# Shaping a minibinder for ribosomal RNA large subunit methyltransferase H

The starting design is a helical minibinder of 93 residues, set against ribosomal RNA large subunit methyltransferase H. All structures and binding effects here come from computation, not experiment.

Target: MKCRLIATGERAPSWVAQGFAEYQKRLSHWMPLELVEIEPGLRGKGRDAQRATDDEGRRVLAALPKNAYVVALDVPGRPLSSEQLAQRMEHWRGQGRDLALLIGGPEGHSAEVLKSASESWSIGPLTLPHMLVRLIVAEQLYRAAAMLANHPYHRA

Starting design: SPEEEIMEALEEFKERLKEMEEEFQGEKLAELFEQLKKALERGDLEKAHRILEEIFRVKRVFLMAMKFMFKYFYEKIKALLEEMKEEEEEEEE

Predicted structure:
Amino acid sequence: MKCRLIATGERAPSWVAQGFAEYQKRLSHWMPLELVEIEPGLRGKGRDAQRATDDEGRRVLAALPKNAYVVALDVPGRPLSSEQLAQRMEHWRGQGRDLALLIGGPEGHSAEVLKSASESWSIGPLTLPHMLVRLIVAEQLYRAAAMLANHPYHRA
Amino acid sequence: SPEEEIMEALEEFKERLKEMEEEFQGEKLAELFEQLKKALERGDLEKAHRILEEIFRVKRVFLMAMKFMFKYFYEKIKALLEEMKEEEEEEEE
Repeated sequence: MKCRLIATGERAPSWVAQGFAEYQKRLSHWMPLELVEIEPGLRGKGRDAQRATDDEGRRVLAALPKNAYVVALDVPGRPLSSEQLAQRMEHWRGQGRDLALLIGGPEGHSAEVLKSASESWSIGPLTLPHMLVRLIVAEQLYRAAAMLANHPYHRA
Repeated sequence: SPEEEIMEALEEFKERLKEMEEEFQGEKLAELFEQLKKALERGDLEKAHRILEEIFRVKRVFLMAMKFMFKYFYEKIKALLEEMKEEEEEEEE
């Protein structure tokens, strides 16, 4: 199972990018992780944040793999413990499809993106710097993969 | 100059450190501890356990992010310091 992490926001701070790459490398044997960055919509003077979010949503949908199982990261989504995330990852692997994980911009995902998602995942109630979210997601996926490796009963 | 680059990196590091502490160790974390206290006072042990797990997760994520941030800035400043040492040795000869 390959995973495409589609993240709104470009030019992550160098330390975030280095951290992400380290977890990407650690995950490569269990779940190859590819980062696709989405250009943010225009915000600011006279610009509607809703339009920026909708533009981002169209770009996210265009970046989806064919026949992907789509999981959106969204604040009202399902919170998952590390153990629950490991269970979801086994479910995702059982779908026989590539995985797409979606990280939205500062205002979240467009309605169109959320409608395309098979499920939604919340990484917690705290407001987090949005460029850091990709690193947190990679770390969470690695922890879940490590749990699966330590529970042979659950291995295929 | 290397000196100016080091000072800029130090200021950036201090700014990022302040931002991280505000997001992970400020009022938001204090709120979680207060919620834990209230759950314990009510005897709601299932809720108390969930809040404790969230506190632990928040701290673990903070430490992970700090590790990568410290590593990046340490290596960046170290490289600049090595450049300065090499330039000083060349000038003295």

The binder's third helix lies across the target helices carrying Trp15, Tyr23, Leu132, Ile136 and Glu139. Its first two helices meet the target loop from Pro125 to Pro129. All substitutions are in the binder, each variant is built on the running best, and the starting design is the first reference.

## 1. Val61Ile and Met64Ala

Val61 touches the target's Ile136, and Met64 lies against Tyr23, Leu135, Ile136 and Glu139. Is predicted binding lower or higher after these substitutions?

Lower, and no reliable pose emerges. Alanine probably leaves a gap where methionine lay, though the bulkier isoleucine could also be responsible.

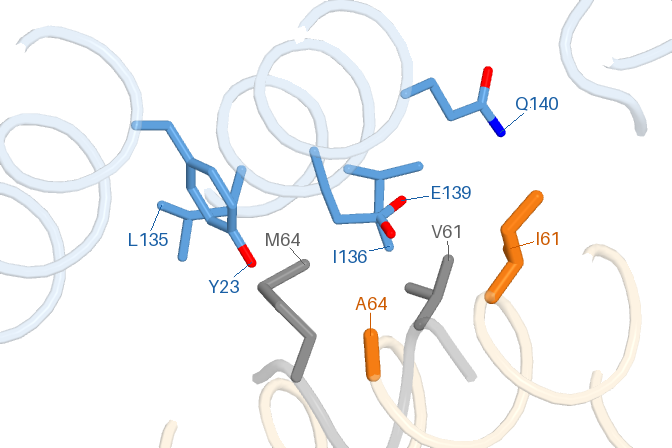
Met64Ala and Val61Ile near target Tyr23, Leu135, Ile136 and Glu139, with old side chains gray, new ones orange and target residues blue. Each close-up shows one of several predicted models, with close polar atoms joined by dashes; a bond that most other predictions lack is treated as absent in the text.

## 2. Lys28Ile, Ala65Phe and Phe70Lys

Lys28 rests on the target's Leu126 and hydrogen-bonds to the Thr127 backbone. Ala65 touches Trp15 and Leu132, while Phe70 has no lasting contact. Is this variant predicted to outperform the running best?

No, it underperforms, and its placement is uncertain. Isoleucine cannot make lysine's side-chain hydrogen bond, but no substitution can be singled out.

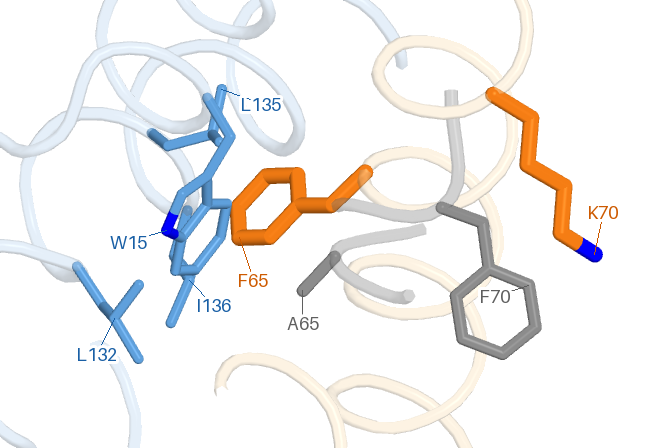
Ala65Phe and Phe70Lys, with target Trp15, Leu132, Leu135 and Ile136.

## 3. Glu23Asp, Val61Ile and Tyr72Ile

Glu23 meets the target's Pro129, Val61 meets Ile136, and Tyr72 covers Ser14 and Trp15. Does this variant retain less predicted affinity than the running best?

Yes, it retains less, with no dependable pose. Losing the aromatic ring beside Trp15 may matter, as may Val61Ile, which also appears in variant 1.

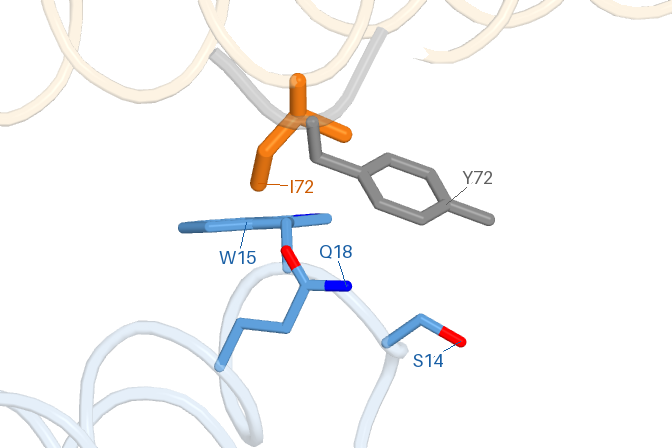
Tyr72Ile by target Ser14, Trp15 and Gln18, with the variant overlaid on the earlier design's pose.

## 4. Glu54Asp and Met64Asn

Glu54 touches the target's Pro125, and Met64 spans Tyr23, Leu135, Ile136 and Glu139. How does this variant compare with the running best?

It is predicted to underperform and cannot be placed with confidence. Short, polar asparagine is plausibly a poor fit for this largely hydrophobic patch, though Glu54Asp may contribute.

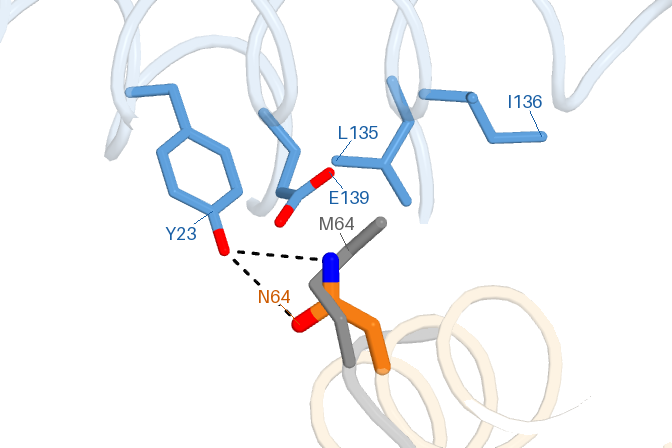
Met64Asn beside target Tyr23, Leu135, Ile136 and Glu139.

## 5. Glu23His and Arg57Glu

Glu23 leans on the target's Pro129, and Arg57 hydrogen-bonds to the Ile123 backbone. Is predicted binding lower or higher after these substitutions?

Higher, and both are carried forward. His23 keeps Pro129 and adds a hydrogen bond to the Thr127 backbone, while Glu57 hydrogen-bonds to Gln140. A negative charge may also suit the neighborhood of the target's Arg143. Either substitution could supply the gain.

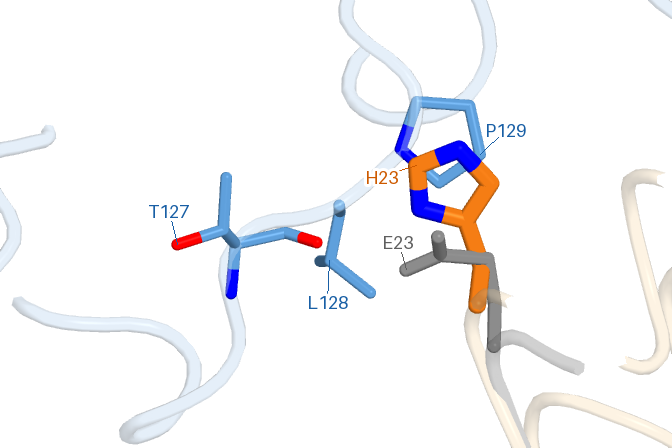
Glu23His near target Thr127, Leu128 and Pro129.

## 6. Gln25Glu, Ala65Phe and Glu75Asn

Ala65 touches the target's Trp15 and Leu132, whereas Gln25 and Glu75 make no stable contact. Is this variant expected to outperform the running best?

Yes, and all three substitutions stay. Phe65 extends to Leu128, Leu135 and Ile136, and the binder's Lys71 gains a salt bridge with Glu22. The ring probably fills hydrophobic space that alanine leaves empty, although its effect is not isolated. Variant 2 also carries it, so its value seems to depend on the surrounding sequence.

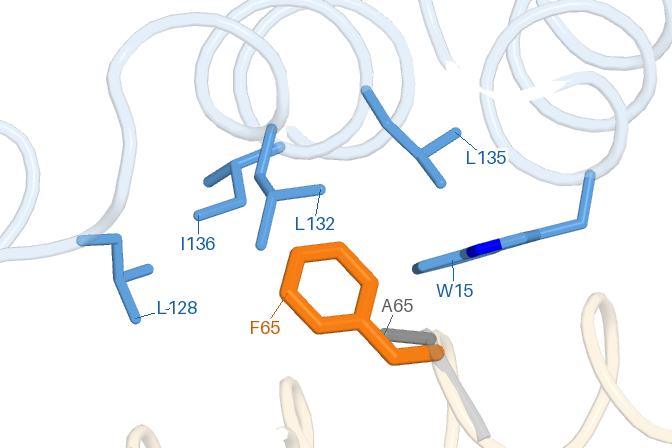
Ala65Phe among target Trp15, Leu128, Leu132, Leu135 and Ile136.

## 7. Arg60Ala

Arg60 forms a salt bridge with the target's Glu139 and lies against Arg143, despite their like charges. Does the variant retain less predicted affinity than the running best?

Yes, far less, and no convincing pose remains. The salt bridge and packing that alanine gives up apparently outweigh any repulsion it relieves.

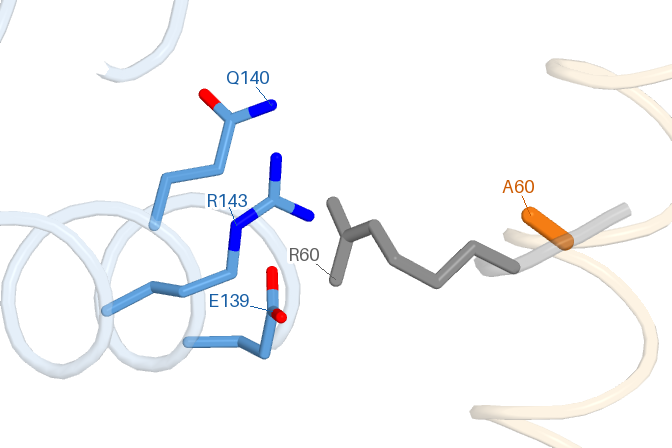
Arg60Ala with target Glu139, Gln140 and Arg143.

## 8. Phe68His

Phe68 sits against the target's Gly19, Glu22, Tyr23 and Leu135. How does this variant compare with the running best?

It is predicted to outperform it, and the substitution is kept. His68 leaves Glu22, reaches Trp15 and hydrogen-bonds to Tyr23. A ring that both packs and offers a polar atom seems to suit this spot, even though the binder's Glu57 loses a salt bridge with Arg143.

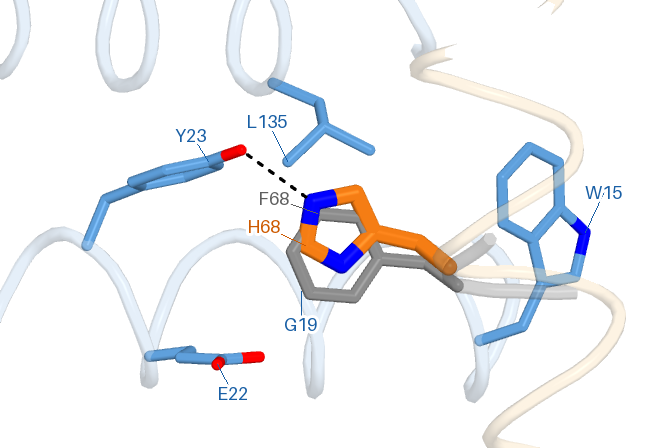
Phe68His amid target Trp15, Gly19, Glu22, Tyr23 and Leu135.

## 9. Arg60Tyr

Arg60 still pairs with the target's Glu139 and rests on Arg143. Is predicted binding lower or higher with tyrosine here?

Lower. Tyr60 touches both residues and hydrogen-bonds to Glu139, but a neutral hydroxyl probably cannot replace the salt bridge.

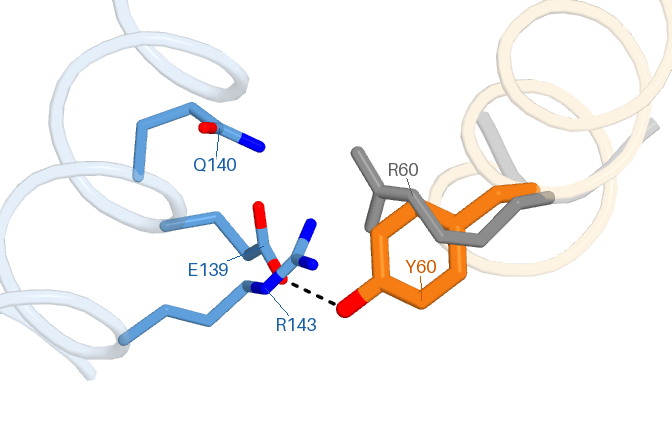
Arg60Tyr beside target Glu139, Gln140 and Arg143.

## 10. Glu54Ile and Lys71Arg

Glu54 contacts the target's Pro125, and Lys71 forms a salt bridge with Glu22. Is this variant predicted to outperform the running best?

No, they perform alike, and the running best stands. Ile54 and Arg71 preserve those contacts, with Arg71 also near the positive Arg26. Both seem to do much the same job as the residues they replace.

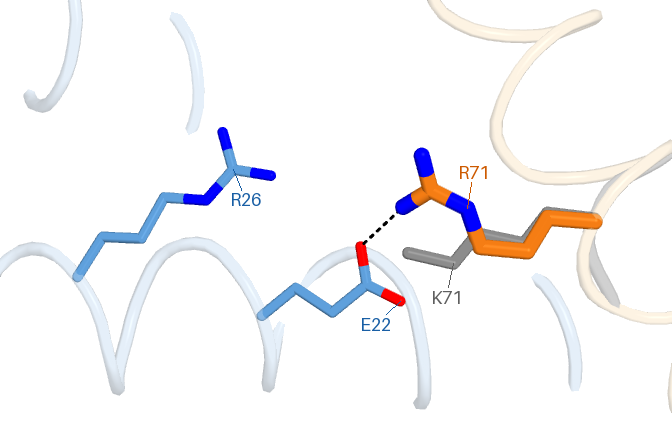
Lys71Arg near target Glu22 and Arg26.

## 11. Arg16Asn and Met69Ile

Arg16 only grazes the target's Trp15, while Met69 presses against it. Does this variant retain less predicted affinity than the running best?

No, it holds more, and becomes the new reference. Asn16 hydrogen-bonds to Trp15, Ile69 maintains the packing, and the binder's Phe65 regains contact with Ile136. A better fit around the tryptophan is a plausible cause, with the credit undivided between the two.

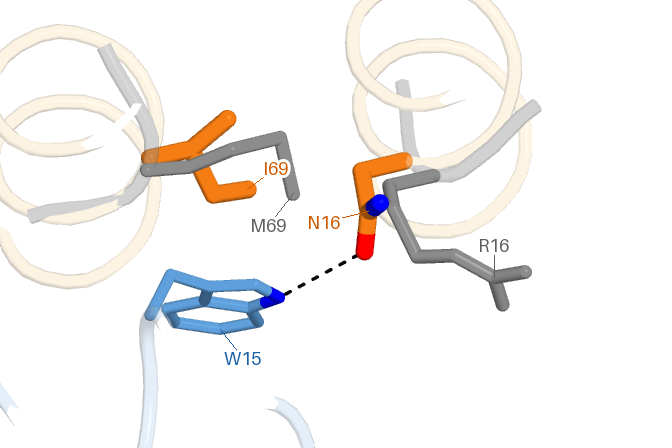
Met69Ile and Arg16Asn around target Trp15.

## 12. Leu32Arg

Leu32, on the second helix, just brushes the target's Pro125. How does this variant compare with the running best?

It is predicted to match it, so the reference is unchanged. Arg32 is just as peripheral. The binder's Glu27 picks up loop contacts while Lys28 loses some, which may balance out.

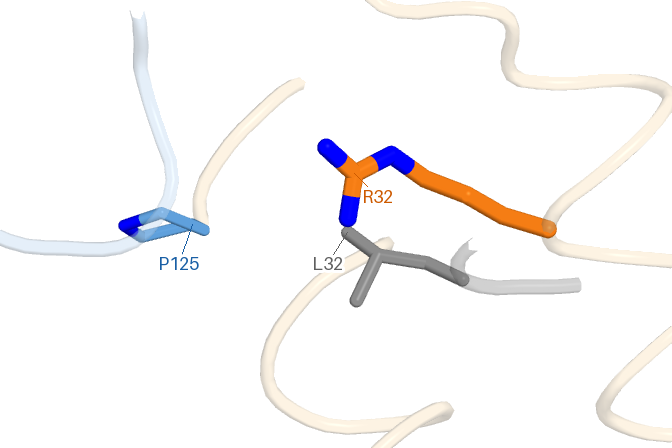
Leu32Arg near target Pro125.

## 13. Ala30Pro and Val61Leu

Ala30 has no regular target contact, and Val61 touches the target's Ile136. Is predicted binding lower or higher after these substitutions?

Neither; it is essentially the same, and they are set aside. Pro30 stays clear of the target and Leu61 keeps Ile136. Some extra bulk apparently fits at 61, so size alone is unlikely to explain the isoleucine variants.

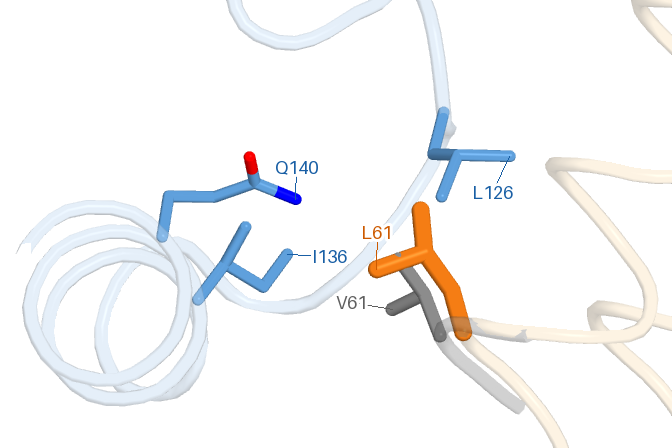
Val61Leu with target Leu126, Ile136 and Gln140.

## 14. Lys38Glu and Val58Ala

Lys38 makes no persistent contact, while Val58 rests on the target's Pro125 and Leu126. Is this variant expected to outperform the running best?

No, they perform alike, and neither substitution is kept. Glu38 remains off the interface, and Ala58 touches only Leu126, suggesting that the Pro125 contact adds little.

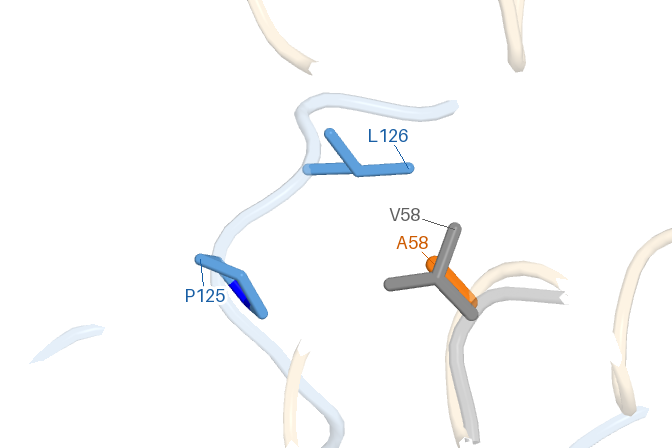
Val58Ala beside target Pro125 and Leu126.

## 15. Glu54Thr and Lys71Ala

Glu54 now only skims the target's Pro125, and Lys71 packs and pairs with Glu22. Does this variant retain less predicted affinity than the running best?

No, it retains about the same, and the reference holds. Thr54 settles on Pro125, while Ala71 loses Glu22. That salt bridge seems dispensable, unless threonine compensates.

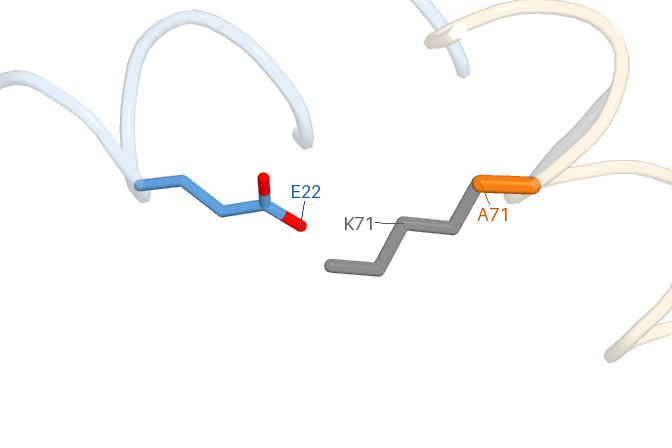
Lys71Ala near target Glu22.

## 16. Arg60Lys and Tyr72Arg

Arg60 engages the target's Glu139 and Arg143, and Tyr72 covers Ser14, Trp15 and Gln18. How does this variant compare with the running best?

It is predicted to fall far short, with no trustworthy pose. Lysine keeps the charge but lacks arginine's reach and flat head, while Arg72 replaces a ring beside Trp15 with a charge. Either or both could be costly.

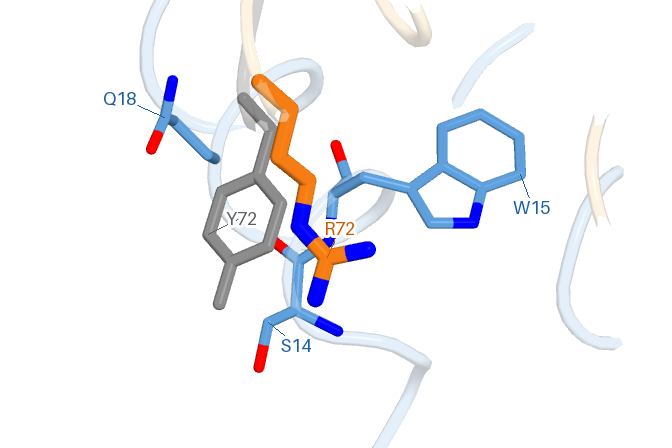
Tyr72Arg by target Ser14, Trp15 and Gln18, with the variant superimposed on the earlier design's pose.

## 17. Phe24Met, Lys28Ile and Glu54Thr

Phe24 contacts the target's Leu126 and Leu128, Lys28 contacts Pro125 and Leu126, and Glu54 grazes Pro125. Is predicted binding lower or higher after these substitutions?

Lower. Met24 and Ile28 make only glancing contact with the loop, and the binder's Met20 loses Leu132. Thr54 rests on Pro125 as it does in variant 15, so a looser fit at 24 and 28 is the likelier cause.

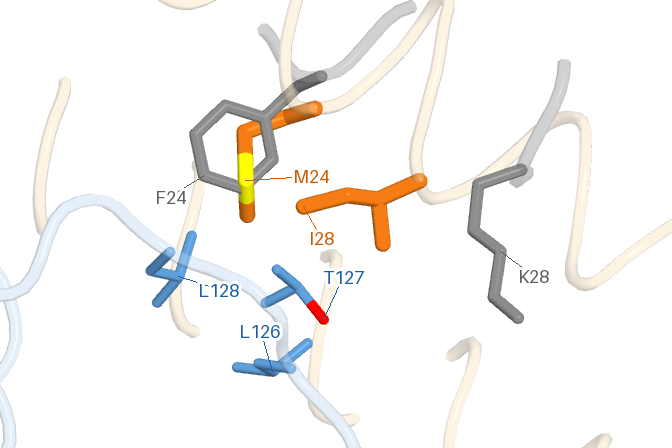
Lys28Ile and Phe24Met by target Leu126, Thr127 and Leu128, with the old binder overlaid on the new pose.

## 18. Arg60Tyr and Met64Tyr

Arg60 meets the target's Glu139 and Arg143, and Met64 lies on Leu135, Ile136 and Glu139. Is this variant predicted to outperform the running best?

No, it underperforms by a wide margin. Tyr64 keeps methionine's contacts and hydrogen-bonds to Glu139 and the Leu135 backbone, but Tyr60 has no lasting hold on the target. The salt bridge is gone, and the neighboring rings may compete for room at Glu139.

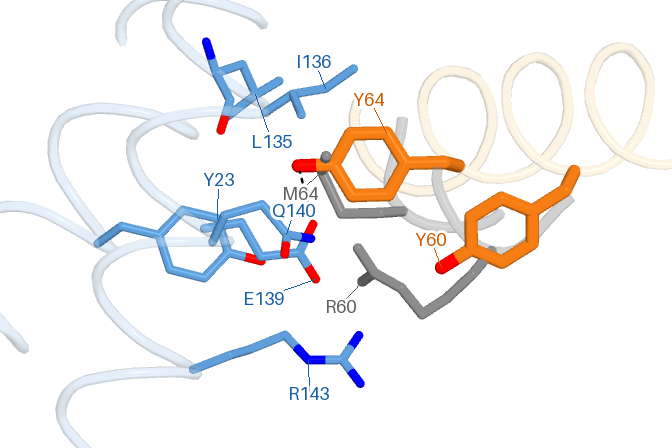
Met64Tyr and Arg60Tyr with target Tyr23, Leu135, Ile136, Glu139, Gln140 and Arg143.

## What the target wants

The best design overall is variant 11, with a confidently modelled interface and far better predicted binding than the start. It carries Arg16Asn, Glu23His, Gln25Glu, Arg57Glu, Ala65Phe, Phe68His, Met69Ile and Glu75Asn.

Final design: SPEEEIMEALEEFKENLKEMEEHFEGEKLAELFEQLKKALERGDLEKAHRILEEIFEVKRVFLMFMKHIFKYFYNKIKALLEEMKEEEEEEEE

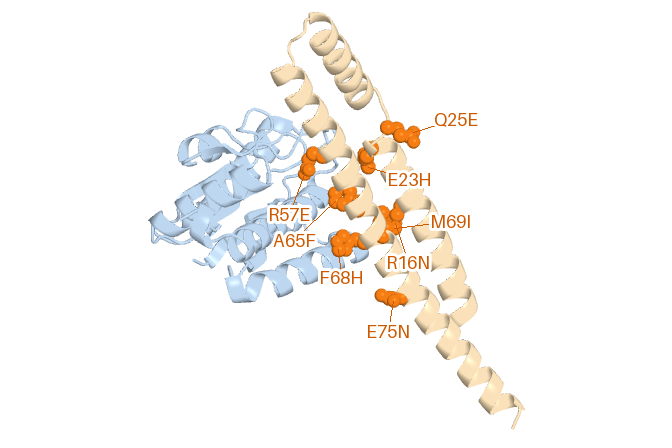
The final complex, with the target pale blue, the binder pale orange and side chains that differ from the start as orange spheres.

The clearest predicted preferences are for binder Arg60 against the target's Glu139 and Arg143, and binder His68 hydrogen-bonding to the target's Tyr23.

Evidence from combined substitutions favors a hydrophobic center: valine or leucine at 61, flexible Met64 and aromatic Phe65, covering the target's Leu132, Leu135 and Ile136. Around the target's Trp15, it favors a hydrogen-bonding Asn16, nonpolar Ile69 and the ring of Tyr72. His23, Phe24 and the long Lys28 hold the target loop, and Glu57 supplies a polar partner for Gln140. Binder positions 30, 32, 38, 54, 58 and 71 appear more forgiving.

The predictions argue against replacing Arg60 and, less directly, against alanine, asparagine or tyrosine at 64, isoleucine at 28 or 61, and giving up the ring at 24 or 72.